Engineer: The target is a DUF6516 family protein from Halobacteria, and the chain here may be just one domain of it. The binder is an antibody Fv, with one heavy and one light variable domain. Residues are counted straight along each chain as shown, not by an antibody scheme.
Target: MALTPTDLDGYARTDVYEDETLIRVSVRQTTDTAYPSGWRYTLHYGALTPYPPETLDDGTIRRYDNAHEDTRGHDLHVAPDPDPEIIQFPGMIDLYERFWSEVPKPRFGPSDDGGESS
Starting Fv, heavy then light: VH: QVHLVQSGSELKKPGASVKVSCKASGYSLTDLFIKWVRQAPGQGLEWMGWILALYGKPAYAQGFTGRFVFSLDTSVDTAFLEISSLKTEDTGIYYCATSPPDPLPGVRTDDGALDVWGRGTLVTVSS VL: QSVLTQPPSASGTPGQSVNISCSGSSSNDGIDAIYWYQQLPGTAPKLLIYRNNKRASGVPDRFSGSKSDTSASLAISGLRSEDEADYYCATLDISLDAILFGGGTKLTVL

This is the structural model for those sequences.
């Protein structure tokens, strides 16, 4: 089944890998006017222990977030550049798929968790 | 399937220490986020924090950053909760819990759920 | 810390439906993913619902969850005497990397 907005609403998962990196995903819908897109999210790939310049100082290799959406829009953080890029928001599903296309880890998501009754 | 087996009840005096164990079976402890939850008598569930072998140091909830210590002994697949300087308000049932591991090798997953629970360890602190 | 508020009690008769509410007061104008746990008397909690509305493995379809931006509800249809238990909502507070539990609701089946 194709991924839907309802599938992503409230989805949060952290995977930690033997190479001491992690993926952390958190996505929810919101009516807070600080988030004009109607979404609040973090899509993060990084190291457990920072390793600049391959990571930013906080360990980030690649992260999408909209913590300051109402003032800065949608941020992309990519090592080694400490300044985030402001991106055009393609929609939550498209951004989620984009993130996975860019990171070297197996995709996961609500539809991949298994255990759903049919 | 993961099972968590907790140590038996404890009766202690204020000022003493206690060490509660949580033995994992059916899966290696090194692959599990072990979560700790307290329940005082007649009260609700209270989050204490979690530990993962690879993550380095434990994560403690607010209010549990002093006398409460999470640790692991991976050689016997056992997680521990140690409480020092016991107070009567520490009386309660202490649970360990975890999520079922993702089937992918080398991946440790936390999805926010507490799917597998130990039976709990009652710690009673009275003078 | 954020607070999840549940009614302290709820009741119903066998065959009826009940809803148990869960309301958040998080500083971020909403609640994150909601989980529901059942605690039968004298036992450890059991996961019923994860991520707002997904049933855990083995949970009957008469249990269902829903969420709005500021509140959540656990619905139990076709009440049975074995449903008499304490029910807790919980959320993952991502900013604190922590789980926050509601105060619990004692369900009595008359």
């Amino acid at each position: 089944m194709a991924l839907t907005p309802t599938d992503l609403d409230g989805y949060a998962r952290t995977d930690v890998y033997e190479d001491e990196t992690l993926i952390r995903v958190s996505v929810r819908q919101t009516t807070d006017t600080a988030y004009p897109s109607g979404w609040r999210y973090t899509l993060h790939y990084g190291a457990l222990t920072p390793y600049p310049p391959e990571t930013l100082d906080d360990g980030t290799i690649r992260r999408y977030d909209n913590a300051h959406e109402d003032t800065r829009g949608h941020d992309l953080h990519v090592a080694p550049d400490p300044d985030p890029e402001i991106i055009q928001f393609p929609g939550m599903i498209d951004l989620y798929e984009r993130f996975w296309s860019e990171v070297p880890k197996p995709r996961f998501g609500p539809s991949d968790d298994g255990g759903e009754s049919s | 399937q993961v099972h968590l087996v907790q140590s038996g009840s404890e009766l202690k005096k204020p000022g003493a220490s206690v060490k509660v164990s949580c033995k994992a079976s059916g899966y290696s402890l090194t692959d599990l986020f072990i979560k700790w939850v307290r329940q005082a008598p007649g009260q609700g569930l209270e989050w204490m924090g979690w530990i993962l072998a690879l993550y380095g140091k434990p994560a403690y909830a607010q209010g549990f950053t002093g006398r409460f210590v999470f640790s692991l002994d991976t050689s016997v697949d056992t997680a521990f909760l140690e409480i020092s300087s016991l107070k009567t308000e520490d009386t309660g049932i202490y649970y360990c819990a975890t999520s079922p591991p993702d089937p992918l090798p080398g991946v440790r997953t936390d999805d926010g759920a507490l799917d597998v629970w130990g039976r709990g360890t009652l710690v009673t602190v009275s003078s | 810390q954020s607070v999840l508020t549940q009614p302290p009690s709820a009741s119903g008769t066998p065959g009826q439906s009940v809803n148990i509410s869960c309301s958040g007061s998080s500083s971020n104008d909403g609640i994150d993913a909601i989980y529901w746990y059942q605690q039968l008397p004298g036992t450890a909690p059991k996961l019923l619902i994860y991520r707002n509305n997904k049933r855990a493995s083995g949970v009957p379809d008469r249990f269902s969850g829903s969420k709005s931006d500021t509140s959540a509800s656990l619905a139990i249809s076709g009440l049975r005497s074995e449903d008499e238990a304490d029910y807790y909502c919980a959320t993952l507070d991502i900013s604190l990397d922590a789980i926050l539990f509601g105060g619990g609701t004692k369900l009595t089946v008359l």
Which part of the target does the Fv cover?

Analyst: Mostly exposed strands, from G10 to Y17 and from L22 to Q29, with E20 and R40 beside them and loop residues such as E18, L48 and P110 at the edges. The surface is mixed: V16 offers a greasy patch, while R13, R28 and R40 are positive and D15, E18 and D113 negative. In the starting Fv, heavy L52, L54 and Y55 lie against target V16, and heavy R108 pairs with target E18. Light D32 and D69 pair with target R28, and light R51 with target D113.

All of this is computed: the structures are models, and a model's interface score, not an experiment, ranks each mutant. The incumbent is the best design so far, and only a mutant that outranks it takes its place.

Engineer: Start with heavy T109R, in the third heavy loop. What does a long, positive side chain do there?

Analyst: It is inferior by the score, so the incumbent stays. Heavy T109 rests against target R13 and D15 and hydrogen-bonds to D15. The model cannot place R109 with confidence, so none of those contacts can be counted on. Arginine could in principle pair with D15, but its bulk and the positive charge of nearby R13 may both count against it.

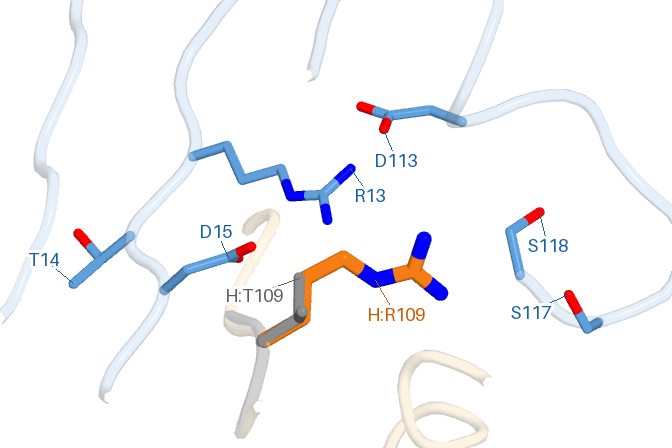
Heavy T109R, with the old side chain in gray, the new one in orange and target residues including R13, T14 and D15 in blue. Here and below, any dashes link polar atoms that lie close in one sampled model; the description keeps to bonds found in a majority of the models.

Engineer: Next is heavy L52W, in the second heavy loop, facing target V16. Does a larger hydrophobic side chain cover more?

Analyst: No, this mutant scores below the incumbent, which is kept. L52 sits snugly on target V16, whereas W52 only grazes it. Elsewhere, heavy R108 loses its salt bridge with target E18 and light D69 loses its own with R28, while heavy G106 gains a backbone hydrogen bond with E18. Tryptophan is probably too bulky for this spot.

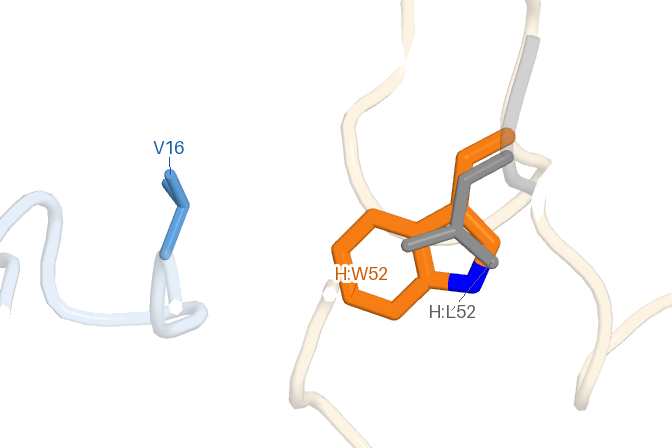
Heavy L52W beside target V16, with the old binder laid onto the new pose.

Engineer: Heavy D102E keeps the negative charge and adds length. Heavy D102 forms a salt bridge with target R13. What happens?

Analyst: Predicted binding is about level, so the incumbent remains. E102 makes only slight contact with R13 and the salt bridge is gone, yet the ranking hardly moves. Heavy G106 picks up a backbone hydrogen bond with target E18, while light D32 no longer packs against R28. The R13 pairing therefore seems to contribute little.

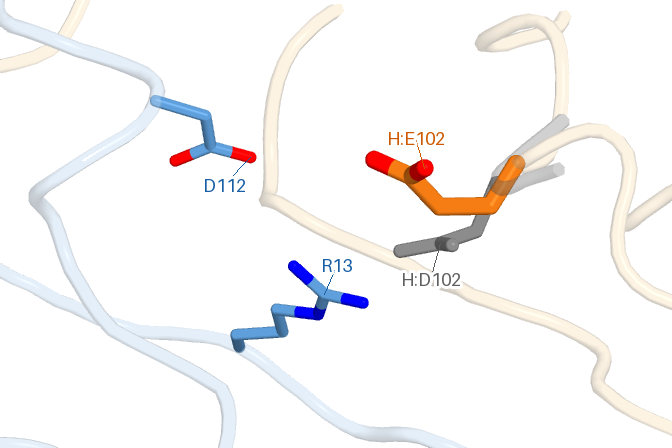
Heavy D102E near target residues R13 and D112.

Engineer: Now heavy Y55W, also in the second heavy loop, where Y55 touches target V16 and L48.

Analyst: The mutant is superior by the score and becomes the incumbent. W55 keeps V16 and L48 and adds target L22. Nearby, heavy L54 now reaches E20 and heavy R108 packs against V16. A broad, greasy aromatic ring plausibly suits three hydrophobic neighbors better than tyrosine does.

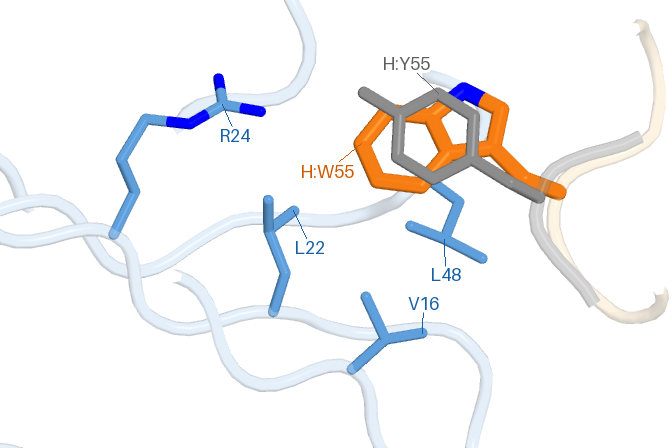
Heavy Y55W among target residues V16, L22, R24 and L48.

Engineer: Two replacements come together next: heavy F33Y, in the first heavy loop, and light D32Y, in the first light loop. How does the pair do?

Analyst: It is more likely to bind, by the model, and both replacements are carried forward. Heavy position 33 changes little: F33 skims target V16, and Y33 skims V16 and T14. On the light chain, D32 gives up its salt bridge with target R28, but Y32 spreads over G10, S26, V27 and R28. Light A33 also gains a backbone hydrogen bond with G10. The wider contact at light 32 may outweigh the lost charge pair, but the two replacements are not tested apart, so neither earns the credit alone.

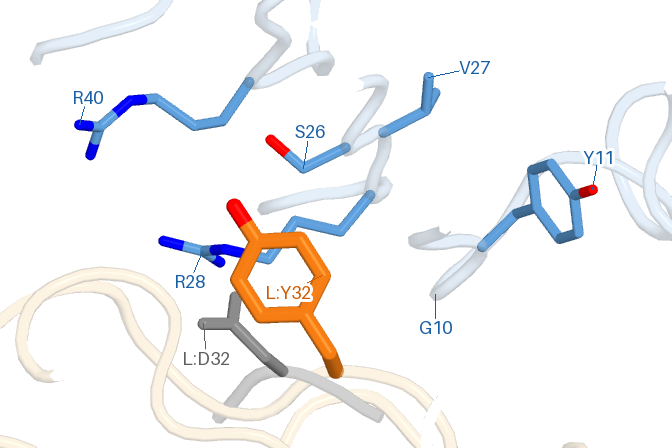
Light D32Y among target residues including G10, S26, V27 and R28.

Engineer: Heavy G106D puts a negative side chain in the third heavy loop, where the glycine lightly touches target V16, Y17 and E18. Does it hold?

Analyst: It is expected to hurt, and the incumbent stands. The whole pose shifts, leaving D106 with only light contact to target Y11 and R13. Heavy D102 loses its salt bridge with R13, and heavy V107 moves off D15 to touch Y11 and Y96. An acid placed beside target E18 would meet like charge, which may be part of why the loop moves.

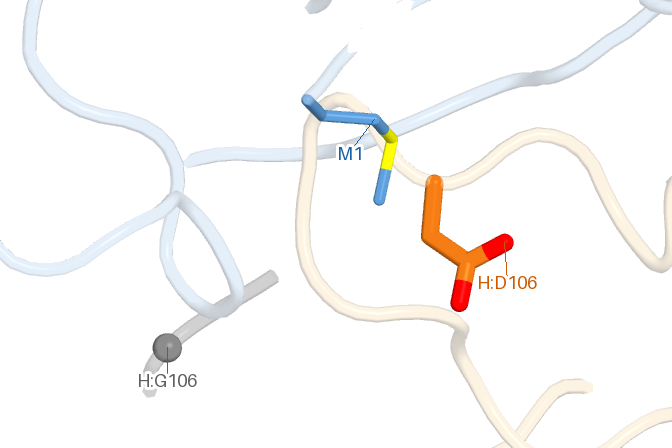
Heavy G106D near target M1, with the old binder laid onto the new pose.

Engineer: Back to light position 32, with Y32Q. Can a polar side chain stand in for the aromatic ring?

Analyst: Nearly: the score barely separates the two, and the incumbent keeps its tyrosine. Q32 swaps the ring's broad packing for hydrogen bonds to the target backbone at G10, Y11 and V27, plus packing on A12. Light A33 loses its backbone hydrogen bond with G10. It appears that either broad packing or hydrogen bonding can serve here.

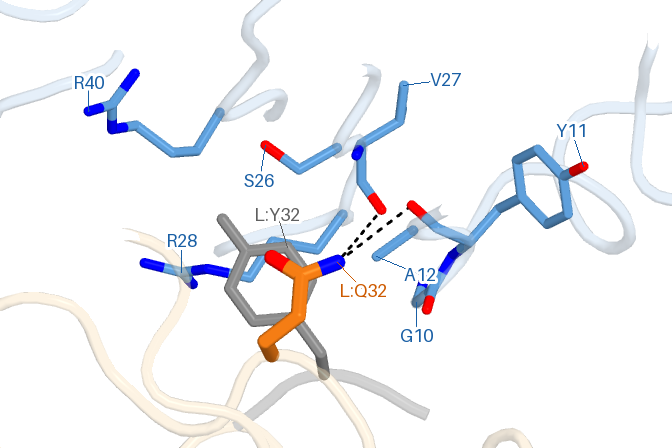
Light Y32Q among target residues including G10, Y11, S26, V27 and R28.

Engineer: Heavy L52M returns to the residue on target V16, this time with a side chain of similar size. Is that gentler?

Analyst: Still a loss: predicted binding is weaker, and L52 stays. M52 does keep its packing on V16, and light N52 and D69 each gain a hydrogen bond to the target backbone. Heavy R108, however, loses its salt bridge with target E18, as it does with tryptophan at this position. That shared loss may explain part of both results.

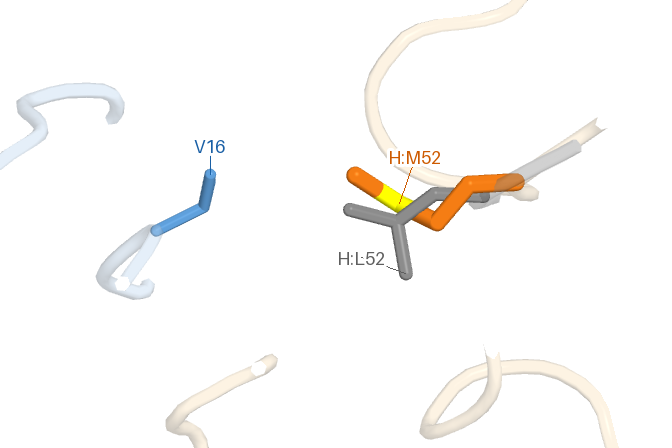
Heavy L52M beside target V16.

Engineer: Another pair, both in the second light loop: R51V and N52Y. R51 packs on target Y11 and P110 and hydrogen-bonds to the backbone of P110, while N52 lightly touches D9. What do they do together?

Analyst: This mutant scores far below the incumbent, which is unchanged. V51 loses all of R51's listed contacts and only skims D9 and G10. Y52 reaches T6, D9 and G10, but just as lightly. Heavy L52 also comes off target V16, and light Y32 off G10. Valine is too short and uncharged to replace arginine's reach, though the pair cannot show how much of the drop belongs to either replacement.

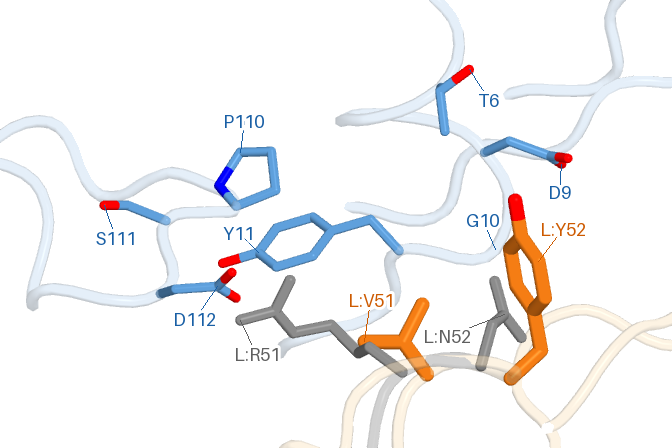
Light R51V and N52Y near target residues including D9, G10, Y11 and P110.

Engineer: Next, heavy L54G with light A33L. One removes a side chain that packs on target V16; the other enlarges a small residue packed against G10. Any better?

Analyst: Much worse, by the model, so neither is kept. Neither new residue is placed with confidence, and the contacts of L54 with V16 and of A33 with G10 disappear. Glycine has no side chain to cover V16, and leucine may be too large beside G10. Those are separate possible reasons, and the result cannot divide the blame.

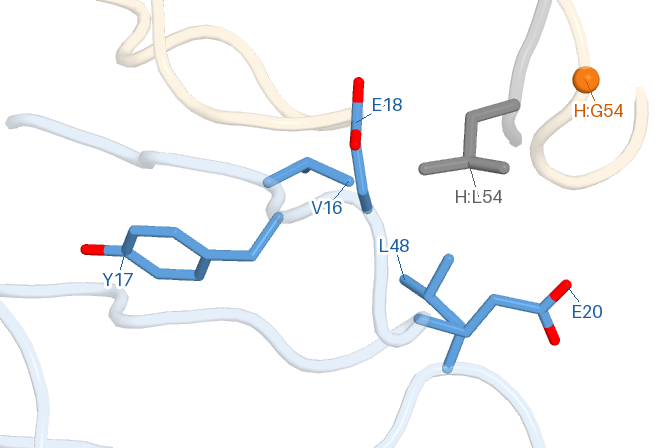
Heavy L54G near target residues including V16, E18, E20 and L48, with the variant laid onto the earlier design's pose.

Engineer: Heavy T109H revisits the threonine at target R13 and D15, now with a ring. Does it fit?

Analyst: It is far less likely to bind, by the model, and T109 remains. The pose shifts, H109 makes only slight contact with target Y11 and R13, and the hydrogen bond to D15 is gone. Heavy V107 also loses Y17, and light Y32 loses V27. Arginine and histidine are both larger than threonine, and both fail to keep its contacts, so the spot probably favors a small polar side chain.

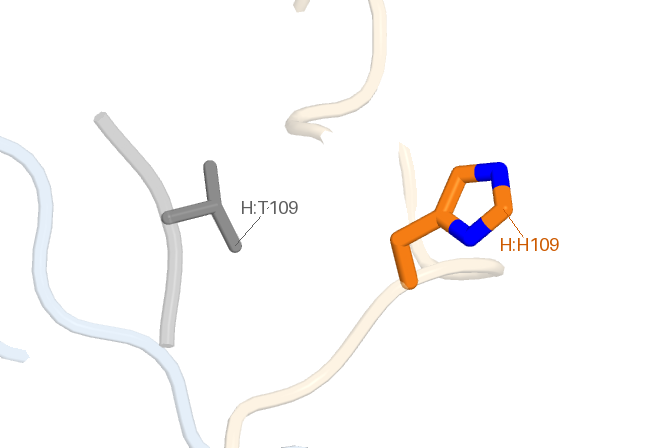
Heavy T109H, with the old binder laid onto the new pose and no target residue close enough to be drawn.

Engineer: Light D29Y, in the first light loop, trades an acid for an aromatic. D29 pairs with target R40. What follows?

Analyst: A large drop in the score, so the aspartate stays. Y29 keeps the backbone hydrogen bond to target R28, which does not depend on the side chain, but loses the salt bridge with R40. Tyrosine has no negative charge to offer that arginine, which is the likeliest reason.

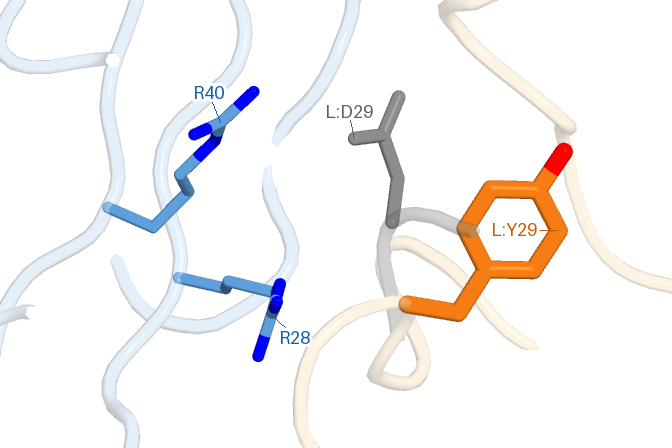
Light D29Y near target residues R28 and R40.

Engineer: Heavy L104K, in the third heavy loop, replaces a hydrophobic residue resting on target P106 with a positive one. How does it rank?

Analyst: It scores above the incumbent and takes its place. The contacts don't explain why: K104 has no steady contact with the target, the packing on P106 is lost, and heavy D102 gives up its salt bridge with R13. That last loss does fit the D102E result, where the same pairing also proves dispensable.

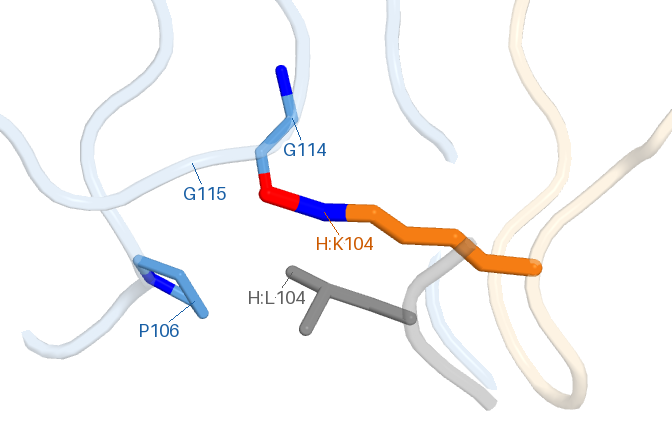
Heavy L104K near target residues P106, G114 and G115.

Engineer: And heavy V107E, where V107 packs on target D15 and Y17?

Analyst: It is inferior by the score, and the incumbent holds. E107 finds no steady contact, and the pose shifts. Heavy Y33 gains a hydrogen bond to the backbone of T14, and L54 reaches Y17 and E18, but heavy R108 loses its backbone hydrogen bond and its packing with V16. A negative side chain is a poor match for a place beside D15.

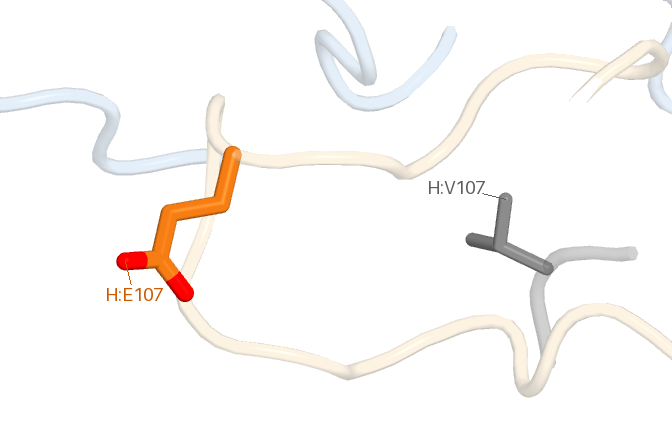
Heavy V107E, with the old binder laid onto the new pose and no target residue close enough to be drawn.

Engineer: So which design comes out on top?

Analyst: The one carrying heavy F33Y, Y55W and L104K with light D32Y. It ranks far above the starting Fv, and its interface is modelled with confidence, though real binding is unknown.
Final Fv, heavy then light: VH: QVHLVQSGSELKKPGASVKVSCKASGYSLTDLYIKWVRQAPGQGLEWMGWILALWGKPAYAQGFTGRFVFSLDTSVDTAFLEISSLKTEDTGIYYCATSPPDPKPGVRTDDGALDVWGRGTLVTVSS VL: QSVLTQPPSASGTPGQSVNISCSGSSSNDGIYAIYWYQQLPGTAPKLLIYRNNKRASGVPDRFSGSKSDTSASLAISGLRSEDEADYYCATLDISLDAILFGGGTKLTVL

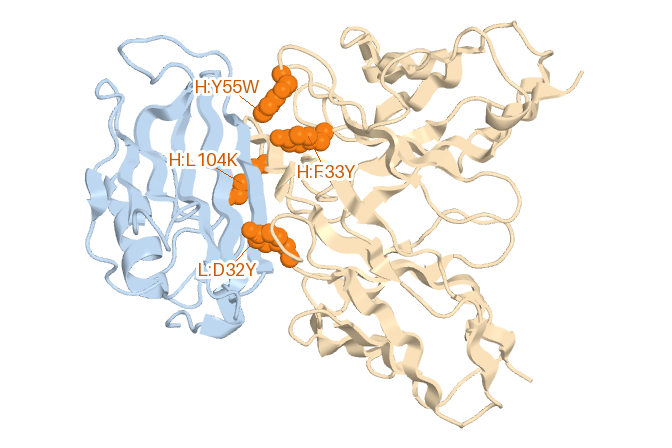
The whole final complex, with the target in pale blue, the binder in pale orange and the side chains that differ from the start as orange spheres.

Engineer: What does this target want from a binder?

Analyst: The predictions favor a greasy heavy-chain patch over target V16: leucine at heavy 52, where both tryptophan and methionine rank lower, and tryptophan at heavy 55, which also reaches L22 and L48. Beside D15, they favor a small polar residue at heavy 109 and a hydrophobic one at heavy 107. Arginine and histidine fare badly at the first, glutamate at the second. An acid at heavy 106, near E18, is also best avoided.

On the light chain, position 29 needs a negative charge for R40. Position 32 accepts tyrosine or glutamine about equally; its gain over aspartate arrives together with heavy F33Y, so it stays unproven. Keeping arginine at light 51, leucine at heavy 54 and alanine at light 33 looks prudent, but each is tested only within a failing pair. Lysine at heavy 104 is favored without a clear reason, and the salt bridge from heavy 102 to R13 seems expendable.